A proline in a surface loop, flanked by a tyrosine and an isoleucine, is the landmark of this site on a membrane associated protein from Clostridium. The binder is a 64-residue minibinder with two helices. All structures and binding outcomes here are computed, and none has been checked by experiment.

Target: MNEKIDIEKAKKVLESIKDEDLEIKYIGIEKVIYDETKKPYKTFPVELKNKKVYMFDAFIGKDEDRATRYQYYVDFDGNVYRDDYPINATCIKIK

Starting binder: DDLELLRRARSIYRAYKKAYKAGELNRSEYRDYKRARKLFKFVRKEYLRKYFGIDVDDDDDDDN

Structure prediction before any mutation:
């Protein structure tokens, strides 16, 4: 690894690849924790388990009625993942 | 299709709600439950409006 990306570069990477015009909110640096033996839960790429990522919500709707449609995770290497947990219970790498 | 989206959102939400009522959610799972609940209510509201011309108020905690 030659360079860790900061939050501003992570935001730019995310904006360049998202395919929907959804409002994005930065949540913070979060550790991805999941237990696939426990319901309700979803599949994650194995490399993401216990990894710290920049975490973002992507909303549909407006203002106080908005709902999180996806979450995006950007790791410190610039890999991007999309989490469709409330519909398809899956998180996939998209970059 | 729109009905499939509603059915999936409801299924996920109901699974989280069952675990929540049983006291089985950790902090991260509780945040996912809240997000799933809000998404289900949004999707249901849009579905009823679009196909039945009904405008429901889903801002309270009632889940019917």
């Amino acid at each position: 690894m030659n360079e860790k990306i900061d939050i501003e570069k992570a935001k730019k990477v995310l904006e360049s690849i998202k395919d929907e015009d959804l409002e994005i909110k930065y949540i913070g640096i979060e550790k991805v924790i999941y237990d696939e033996t426990k319901k309700p839960y979803k599949t994650f790429p194995v490399e993401l388990k216990n990894k710290k990522v920049y975490m973002f919500d992507a909303f549909i709707g407006k203002d106080e009625d908005r709902a999180t449609r996806y979450q995006y995770y950007v790791d410190f290497d610039g890999n991007v993942y999309r989490d469709d947990y409330p519909i398809n219970a899956t998180c996939i790498k998209i970059k | 299709d729109d009905l499939e989206l509603l059915r999936r959102a409801r299924s996920i939400y109901r699974a989280y709600k069952k675990a929540y009522k049983a006291g089985e959610l950790n902090r991260s799972e509780y945040r996912d439950y809240k997000r799933a609940r809000k998404l289900f209510k949004f999707v249901r509201k849009e579905y009823l409006r679009k196909y039945f011309g009904i405008d429901v108020d889903d801002d309270d905690d009632d889940d019917n």

The landmark is target Pro86, between Tyr85 and Ile87. Binder helix 1 lies against this loop, while helix 2 also reaches target Ile60, Gly61 and Ala67. Substitutions are always in the binder, and each mutant is built on and compared with the template, meaning the best design so far.

## Mutant 1

Glu24 to Gln neutralizes a loop residue that grazes target Lys38. The predicted effect on binding is inconsequential. Gln keeps the same faint contact, so the charge probably contributes little.

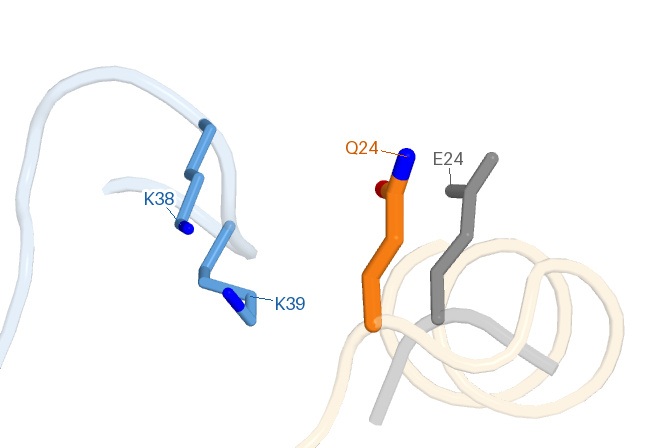
Glu24 to Gln near target Lys38 and Lys39, with the old side chain gray, the new one orange and target residues blue. Throughout, dashed lines are the polar contacts of just the one model drawn; the discussion ignores those that don't recur across predictions.

## Mutant 2

Ile12 to Leu, Arg31 to Asn and Arg35 to Phe come together. Ile12 rests on target Pro86, Arg35 lies against target Thr68 and Tyr85, and Arg31 has no consistent partner. The modelled hold is far weaker, with no reliable placement of the binder. Phe lacks arginine's flexibility and charge, but the blame cannot be separated.

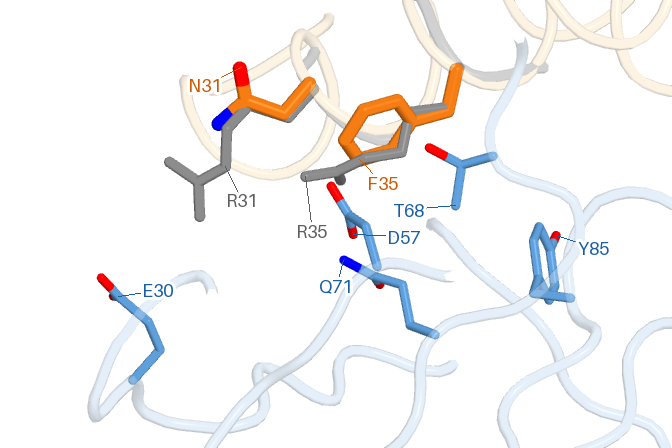
Arg35 to Phe and Arg31 to Asn, with target Glu30, Asp57, Thr68 and Tyr85.

## Mutant 3

Leu39 to Lys alters a helix 2 residue nestled among target Ile60, Ala67, Arg69, Pro86 and Ile87. The computed call is unfavorable, and the binding geometry becomes uncertain. Burying a positive charge in a mostly nonpolar pocket, beside an arginine, is the likely cost.

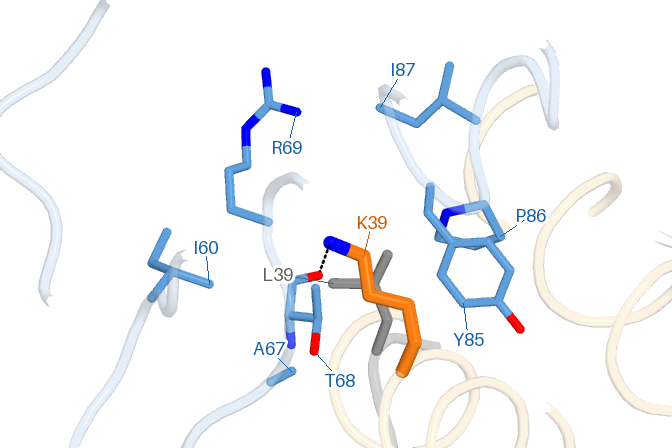
Leu39 to Lys amid target Ile60, Ala67, Arg69, Pro86 and Ile87.

## Mutant 4

Ala15 to Trp and Lys38 to Trp add bulk to both helices. Ala15 skims target Pro40, while binder Lys38 touches target Ala67 and hydrogen bonds to the Glu64 backbone. The pair is predicted to be very harmful, leaving no trustworthy complex. Either large ring might crowd the interface.

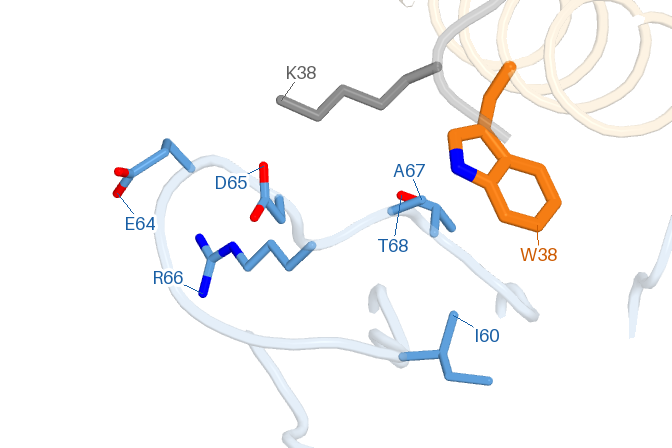
Lys38 to Trp beside target Glu64, Asp65, Arg66 and Ala67.

## Mutant 5

Ile12 to Leu returns, with Arg35 to Ser and Asp59 to Ile. Ile12 contacts target Pro86, Arg35 contacts target Thr68 and Tyr85, and Asp59 makes no lasting contact. The predicted hold is much weaker, without a dependable binding mode. As in mutant 2, positions 12 and 35 both change, so either could be responsible.

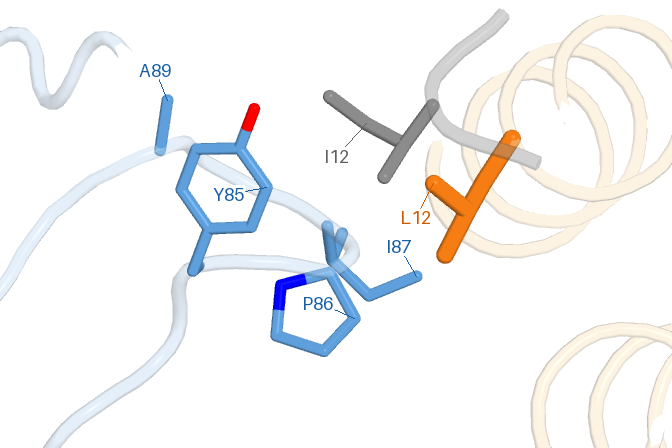
Ile12 to Leu near target Tyr85, Pro86 and Ile87.

## Mutant 6

Asn26 to Tyr changes a loop residue just within reach of target Lys38. Asp32 to Glu lengthens one that lies on target Tyr85 and forms a salt bridge with Lys42. The prediction is unfavorable. Tyr26 now leans on target Lys38, but Glu32 pairs with target Lys39 instead, and both it and Arg35 lose Tyr85. The longer acid may disturb the fit around that ring.

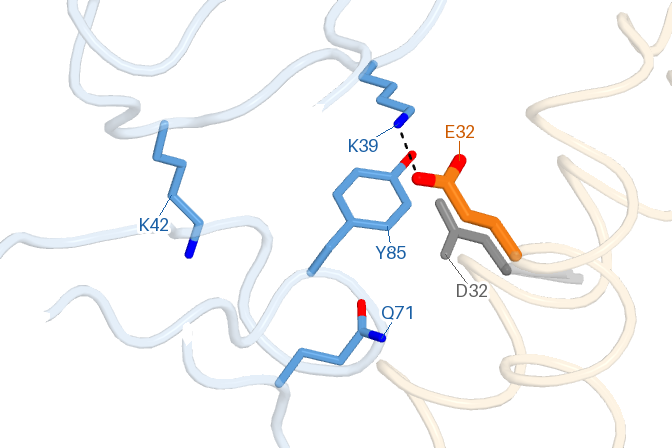
Asp32 to Glu with target Lys39, Lys42 and Tyr85.

## Mutant 7

Leu5 to Ile, Ile12 to Thr and Phe42 to Tyr all alter contact residues. Leu5 sits on target Ile87, Ile12 on Pro86, and Phe42 across Ile60, Gly61 and Ala67. The set is predicted to be beneficial and becomes the template.

Thr12 still touches target Pro86 and adds a hydrogen bond to its backbone. Tyr42 covers the same patch as Phe, while Ile5 loosens on target Ile87. Threonine's hydroxyl on an isoleucine-like branched frame is an attractive explanation, though no mutant isolates it.

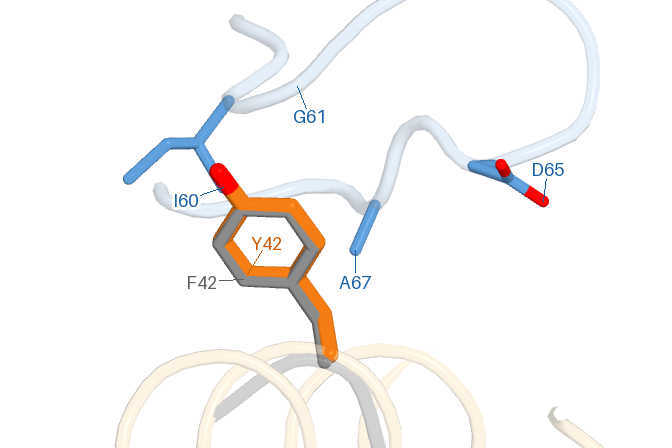
Phe42 to Tyr against target Ile60, Gly61 and Ala67.

## Mutant 8

Lys38 to Met removes the binder amine near the target Glu64 backbone, on a side chain that also touches Ala67. The modelled hold is essentially unchanged. Met only brushes target Glu64, Arg66 and Ala67, which suggests the lost hydrogen bond is worth little, perhaps because water competes for it.

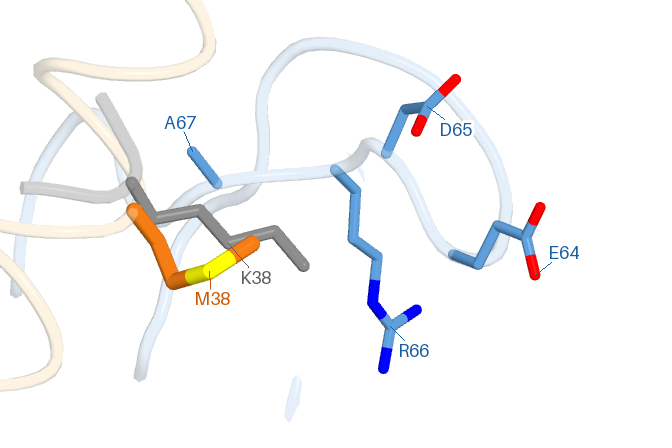
Lys38 to Met alongside target Glu64, Arg66 and Ala67.

## Mutant 9

Leu39 to Phe enlarges the residue now contacting target Ala67, Arg69, Pro86 and Ile87. The computed call is neutral, so Leu stays. Phe meets the same partners, so the pocket apparently accepts a ring without rewarding it in this template.

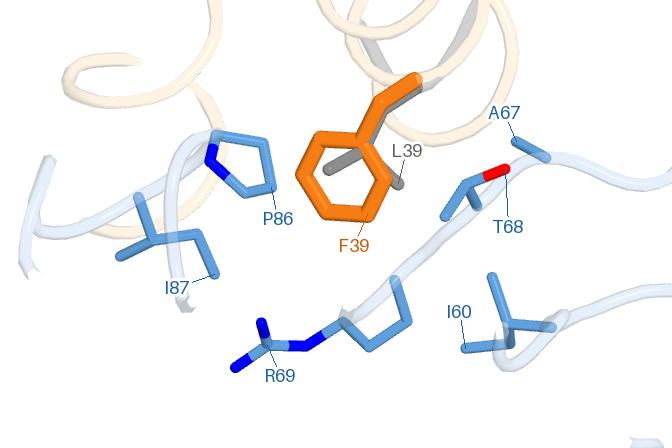
Leu39 to Phe among target Ala67, Arg69, Pro86 and Ile87.

## Mutant 10

Arg8 to Leu is paired with Glu29 to Val. Arg8 lies along target Ile87 and hydrogen bonds to Asn88, while Glu29 touches target Tyr41 and forms a salt bridge with Lys38. Predicted binding suffers. Leu8 keeps Ile87 but cannot bond to Asn88, and Val29 has no regular partner. Either lost polar interaction could matter.

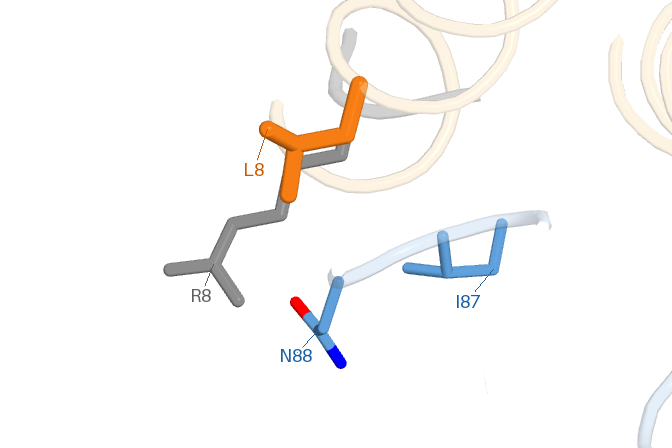
Arg8 to Leu next to target Ile87 and Asn88.

## Mutant 11

This combines Ile5 to Phe, Arg35 to Phe and Leu39 to Gly. Ile5 grazes target Ile87, Arg35 meets target Thr68 and Gln71, and Leu39 fills the pocket beside Pro86. The computed hold is far weaker, and no credible arrangement emerges. Glycine would empty the pocket and can destabilize a helix, though either Phe may add to the damage.

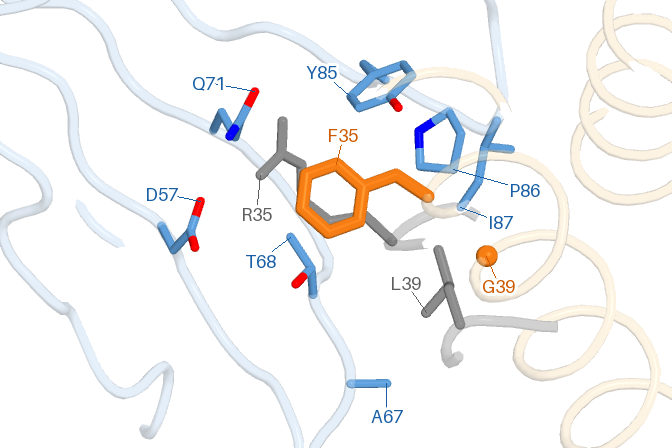
Arg35 to Phe and Leu39 to Gly, with target Ala67, Thr68, Gln71, Pro86 and Ile87.

## Mutant 12

Ala9 to Ser and Glu29 to Gln accompany Leu39 to Phe. Ala9 skims target Pro86 and Ile87, Glu29 pairs with target Lys38, and Leu39 occupies the pocket. The predicted verdict is neutral. Phe39 additionally reaches target Ile60, Ser9 stays peripheral, and Gln29 gives up the salt bridge. That bridge may be dispensable, or a gain and a loss may cancel.

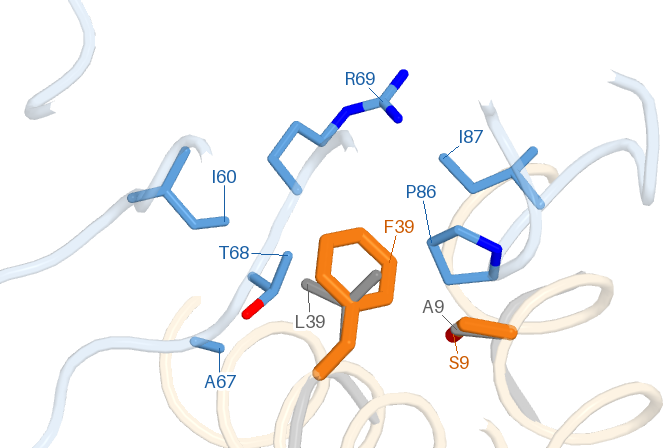
Leu39 to Phe and Ala9 to Ser near target Ile60, Arg69, Pro86 and Ile87.

## Mutant 13

Asp32 to Met comes with Ile54 to Leu. Asp32 forms a salt bridge with target Lys42, touches Tyr85 and hydrogen bonds to it through the binder backbone. Ile54 has no stable target contact. The pair is predicted to help and becomes the template.

The binder shifts, Met32 rests on target Tyr85, and Arg35 gains contact with target Pro86 and a hydrogen bond to the Asp83 backbone. Leu54 stays off the interface. An uncharged side chain plausibly suits the tyrosine ring better than an acid, but the two substitutions are not tested apart.

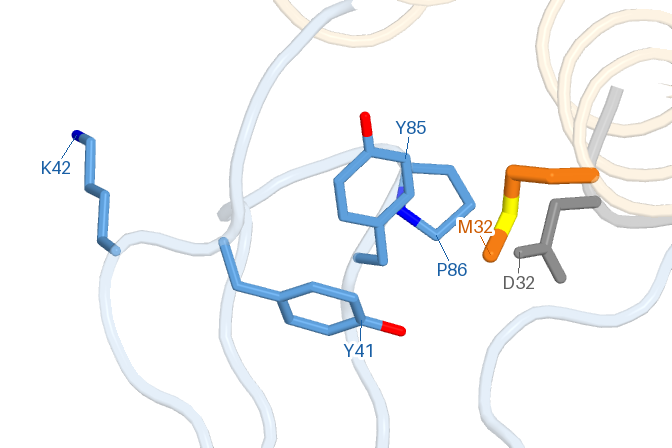
Asp32 to Met with target Tyr41, Lys42, Tyr85 and Pro86.

## Mutant 14

Arg8 to Lys and Leu39 to Ile are both conservative. Arg8 contacts target Ile87 and Asn88, and Leu39 contacts target Ala67, Pro86 and Ile87. The modelled hold is weaker. Lys8 keeps both partners and Ile39 adds target Thr68 and Arg69, but Tyr42 loses target Ala67. The contacts give no clear cause, although isoleucine's branching close to the backbone may fit the helix less well.

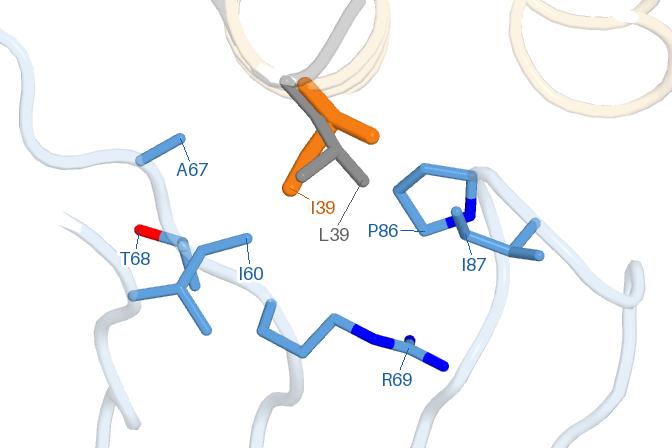
Leu39 to Ile among target Ala67, Thr68, Arg69, Pro86 and Ile87.

## Mutant 15

Arg35 to Val and Tyr42 to Ser shrink two helix 2 residues. Arg35 touches target Thr68, Gln71 and Pro86 and forms a salt bridge with Asp83. Tyr42 covers target Ile60, Gly61 and Ala67, hydrogen bonding to the Gly61 backbone. The computed call is strongly unfavorable, with the binder's position unresolved. Neither short replacement seems able to span the vacated surface.

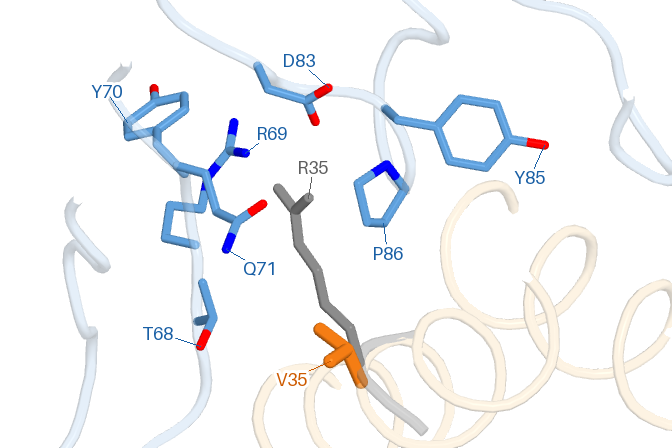
Arg35 to Val, laid onto the template's pose, with target Thr68, Gln71, Asp83 and Pro86.

## Mutant 16

Leu25 to Asn changes a loop residue in only glancing contact with target Lys38. It is predicted to be very harmful to binding. Asn25 makes no persistent contact, and Arg35 loses its bond to the target Asp83 backbone. Those changes hardly explain so large a drop. Leu25 may instead help hold the binder's helices in position.

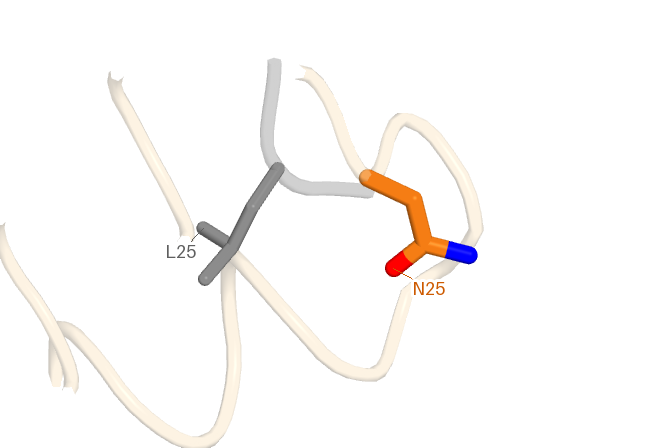
Leu25 to Asn, with the old binder laid onto the new pose and no target residue near enough to draw.

## Mutant 17

Glu24 to Leu joins Met32 to Ala. Glu24 brushes target Lys38, and Met32 lies on target Tyr85. The predicted hold is about the same. Leu24 remains marginal, Ala32 loses Tyr85, and Arg35 loses target Pro86 and the Asp83 backbone bond. The gain in mutant 13 may therefore owe more to removing the acid than to adding methionine.

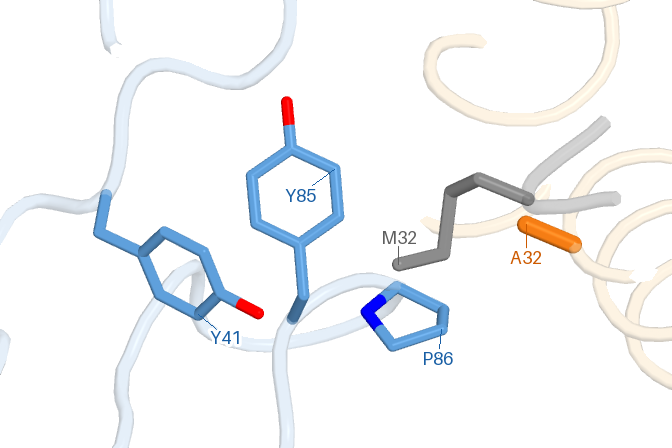
Met32 to Ala beside target Tyr41, Tyr85 and Pro86.

## Mutant 18

Ala9 to Phe, Met32 to Ile and Arg35 to Tyr surround the proline loop. Ala9 skims target Pro86 and Ile87, Met32 touches Tyr85, and Arg35 reaches Thr68, Gln71, Asp83 and Pro86. The prediction is strongly unfavorable and yields no convincing complex. Tyr35 cannot form arginine's salt bridge, and Phe9 may be too bulky, but neither is isolated.

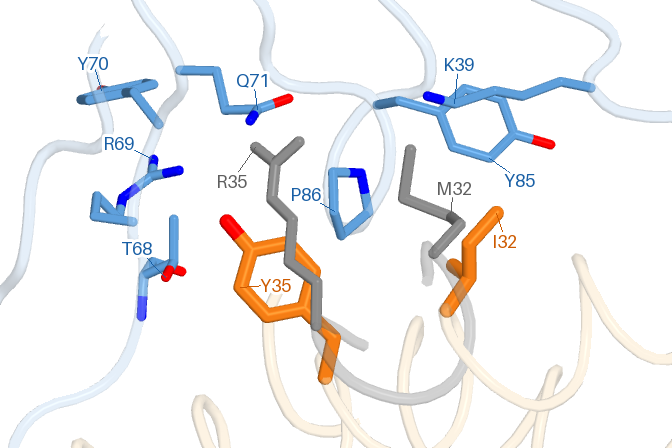
Arg35 to Tyr and Met32 to Ile, with target Thr68, Gln71, Tyr85 and Pro86.

## Mutant 19

Leu39 to Phe is tried on the current template, where Leu contacts target Ala67, Pro86 and Ile87. It is predicted to be beneficial and is kept. Phe adds target Ile60 and Arg69, and Thr12 gains a hydrogen bond to the target Tyr85 backbone, although Arg35 loses Pro86 and the Asp83 backbone bond. This substitution was neutral in mutant 9, so the shift in mutant 13 may have left space that the ring fills better.

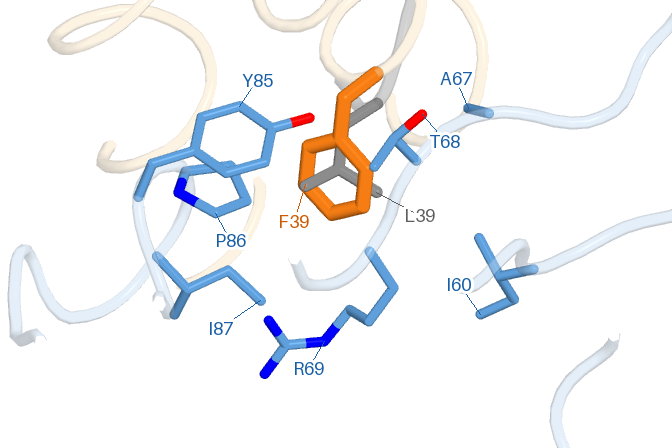
Leu39 to Phe amid target Ile60, Ala67, Arg69, Pro86 and Ile87.

## What the predictions favor

Mutant 19 is the best overall, with a confidently modelled interface and far better predicted binding than the start. It carries Ile5, Thr12, Met32, Phe39, Tyr42 and Leu54.

Final binder: DDLEILRRARSTYRAYKKAYKAGELNRSEYRMYKRARKFFKYVRKEYLRKYFGLDVDDDDDDDN

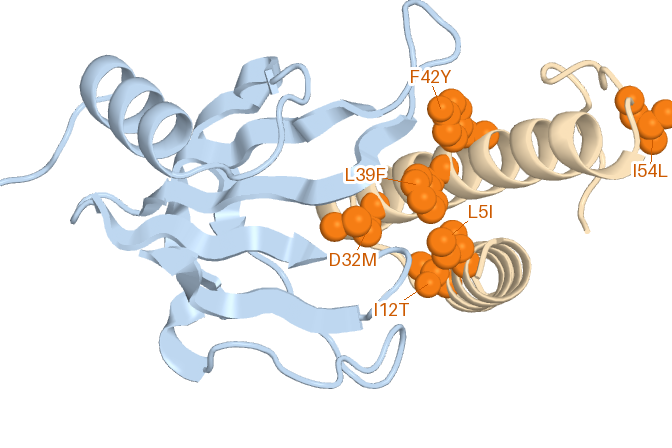
The final complex, with the target pale blue, the binder pale orange and side chains that differ from the start as orange spheres.

The predictions favor a large nonpolar residue at binder position 39, Phe in the final setting, for the pocket between target Ile60, Ala67, Arg69, Pro86 and Ile87. Beside it, an aromatic residue at 42 covers target Ile60 and Gly61. Thr12 offers hydrogen bonds to the backbone of the proline loop, a long hydrogen bond donor at 8 reaches target Asn88, and an uncharged residue seems preferable at 32, by target Tyr85.

Arg35, which ends up against target Tyr85 and in a salt bridge with Asp57, looks worth keeping. Every mutant replacing it is predicted to bind far worse, though all carry other substitutions. Binder position 24 appears tolerant, and 38 accepts Met. The models argue against Lys at 39, Asn at 25 and, less certainly, shrinking 39 or 42 or adding bulky rings at 9, 15 or 38.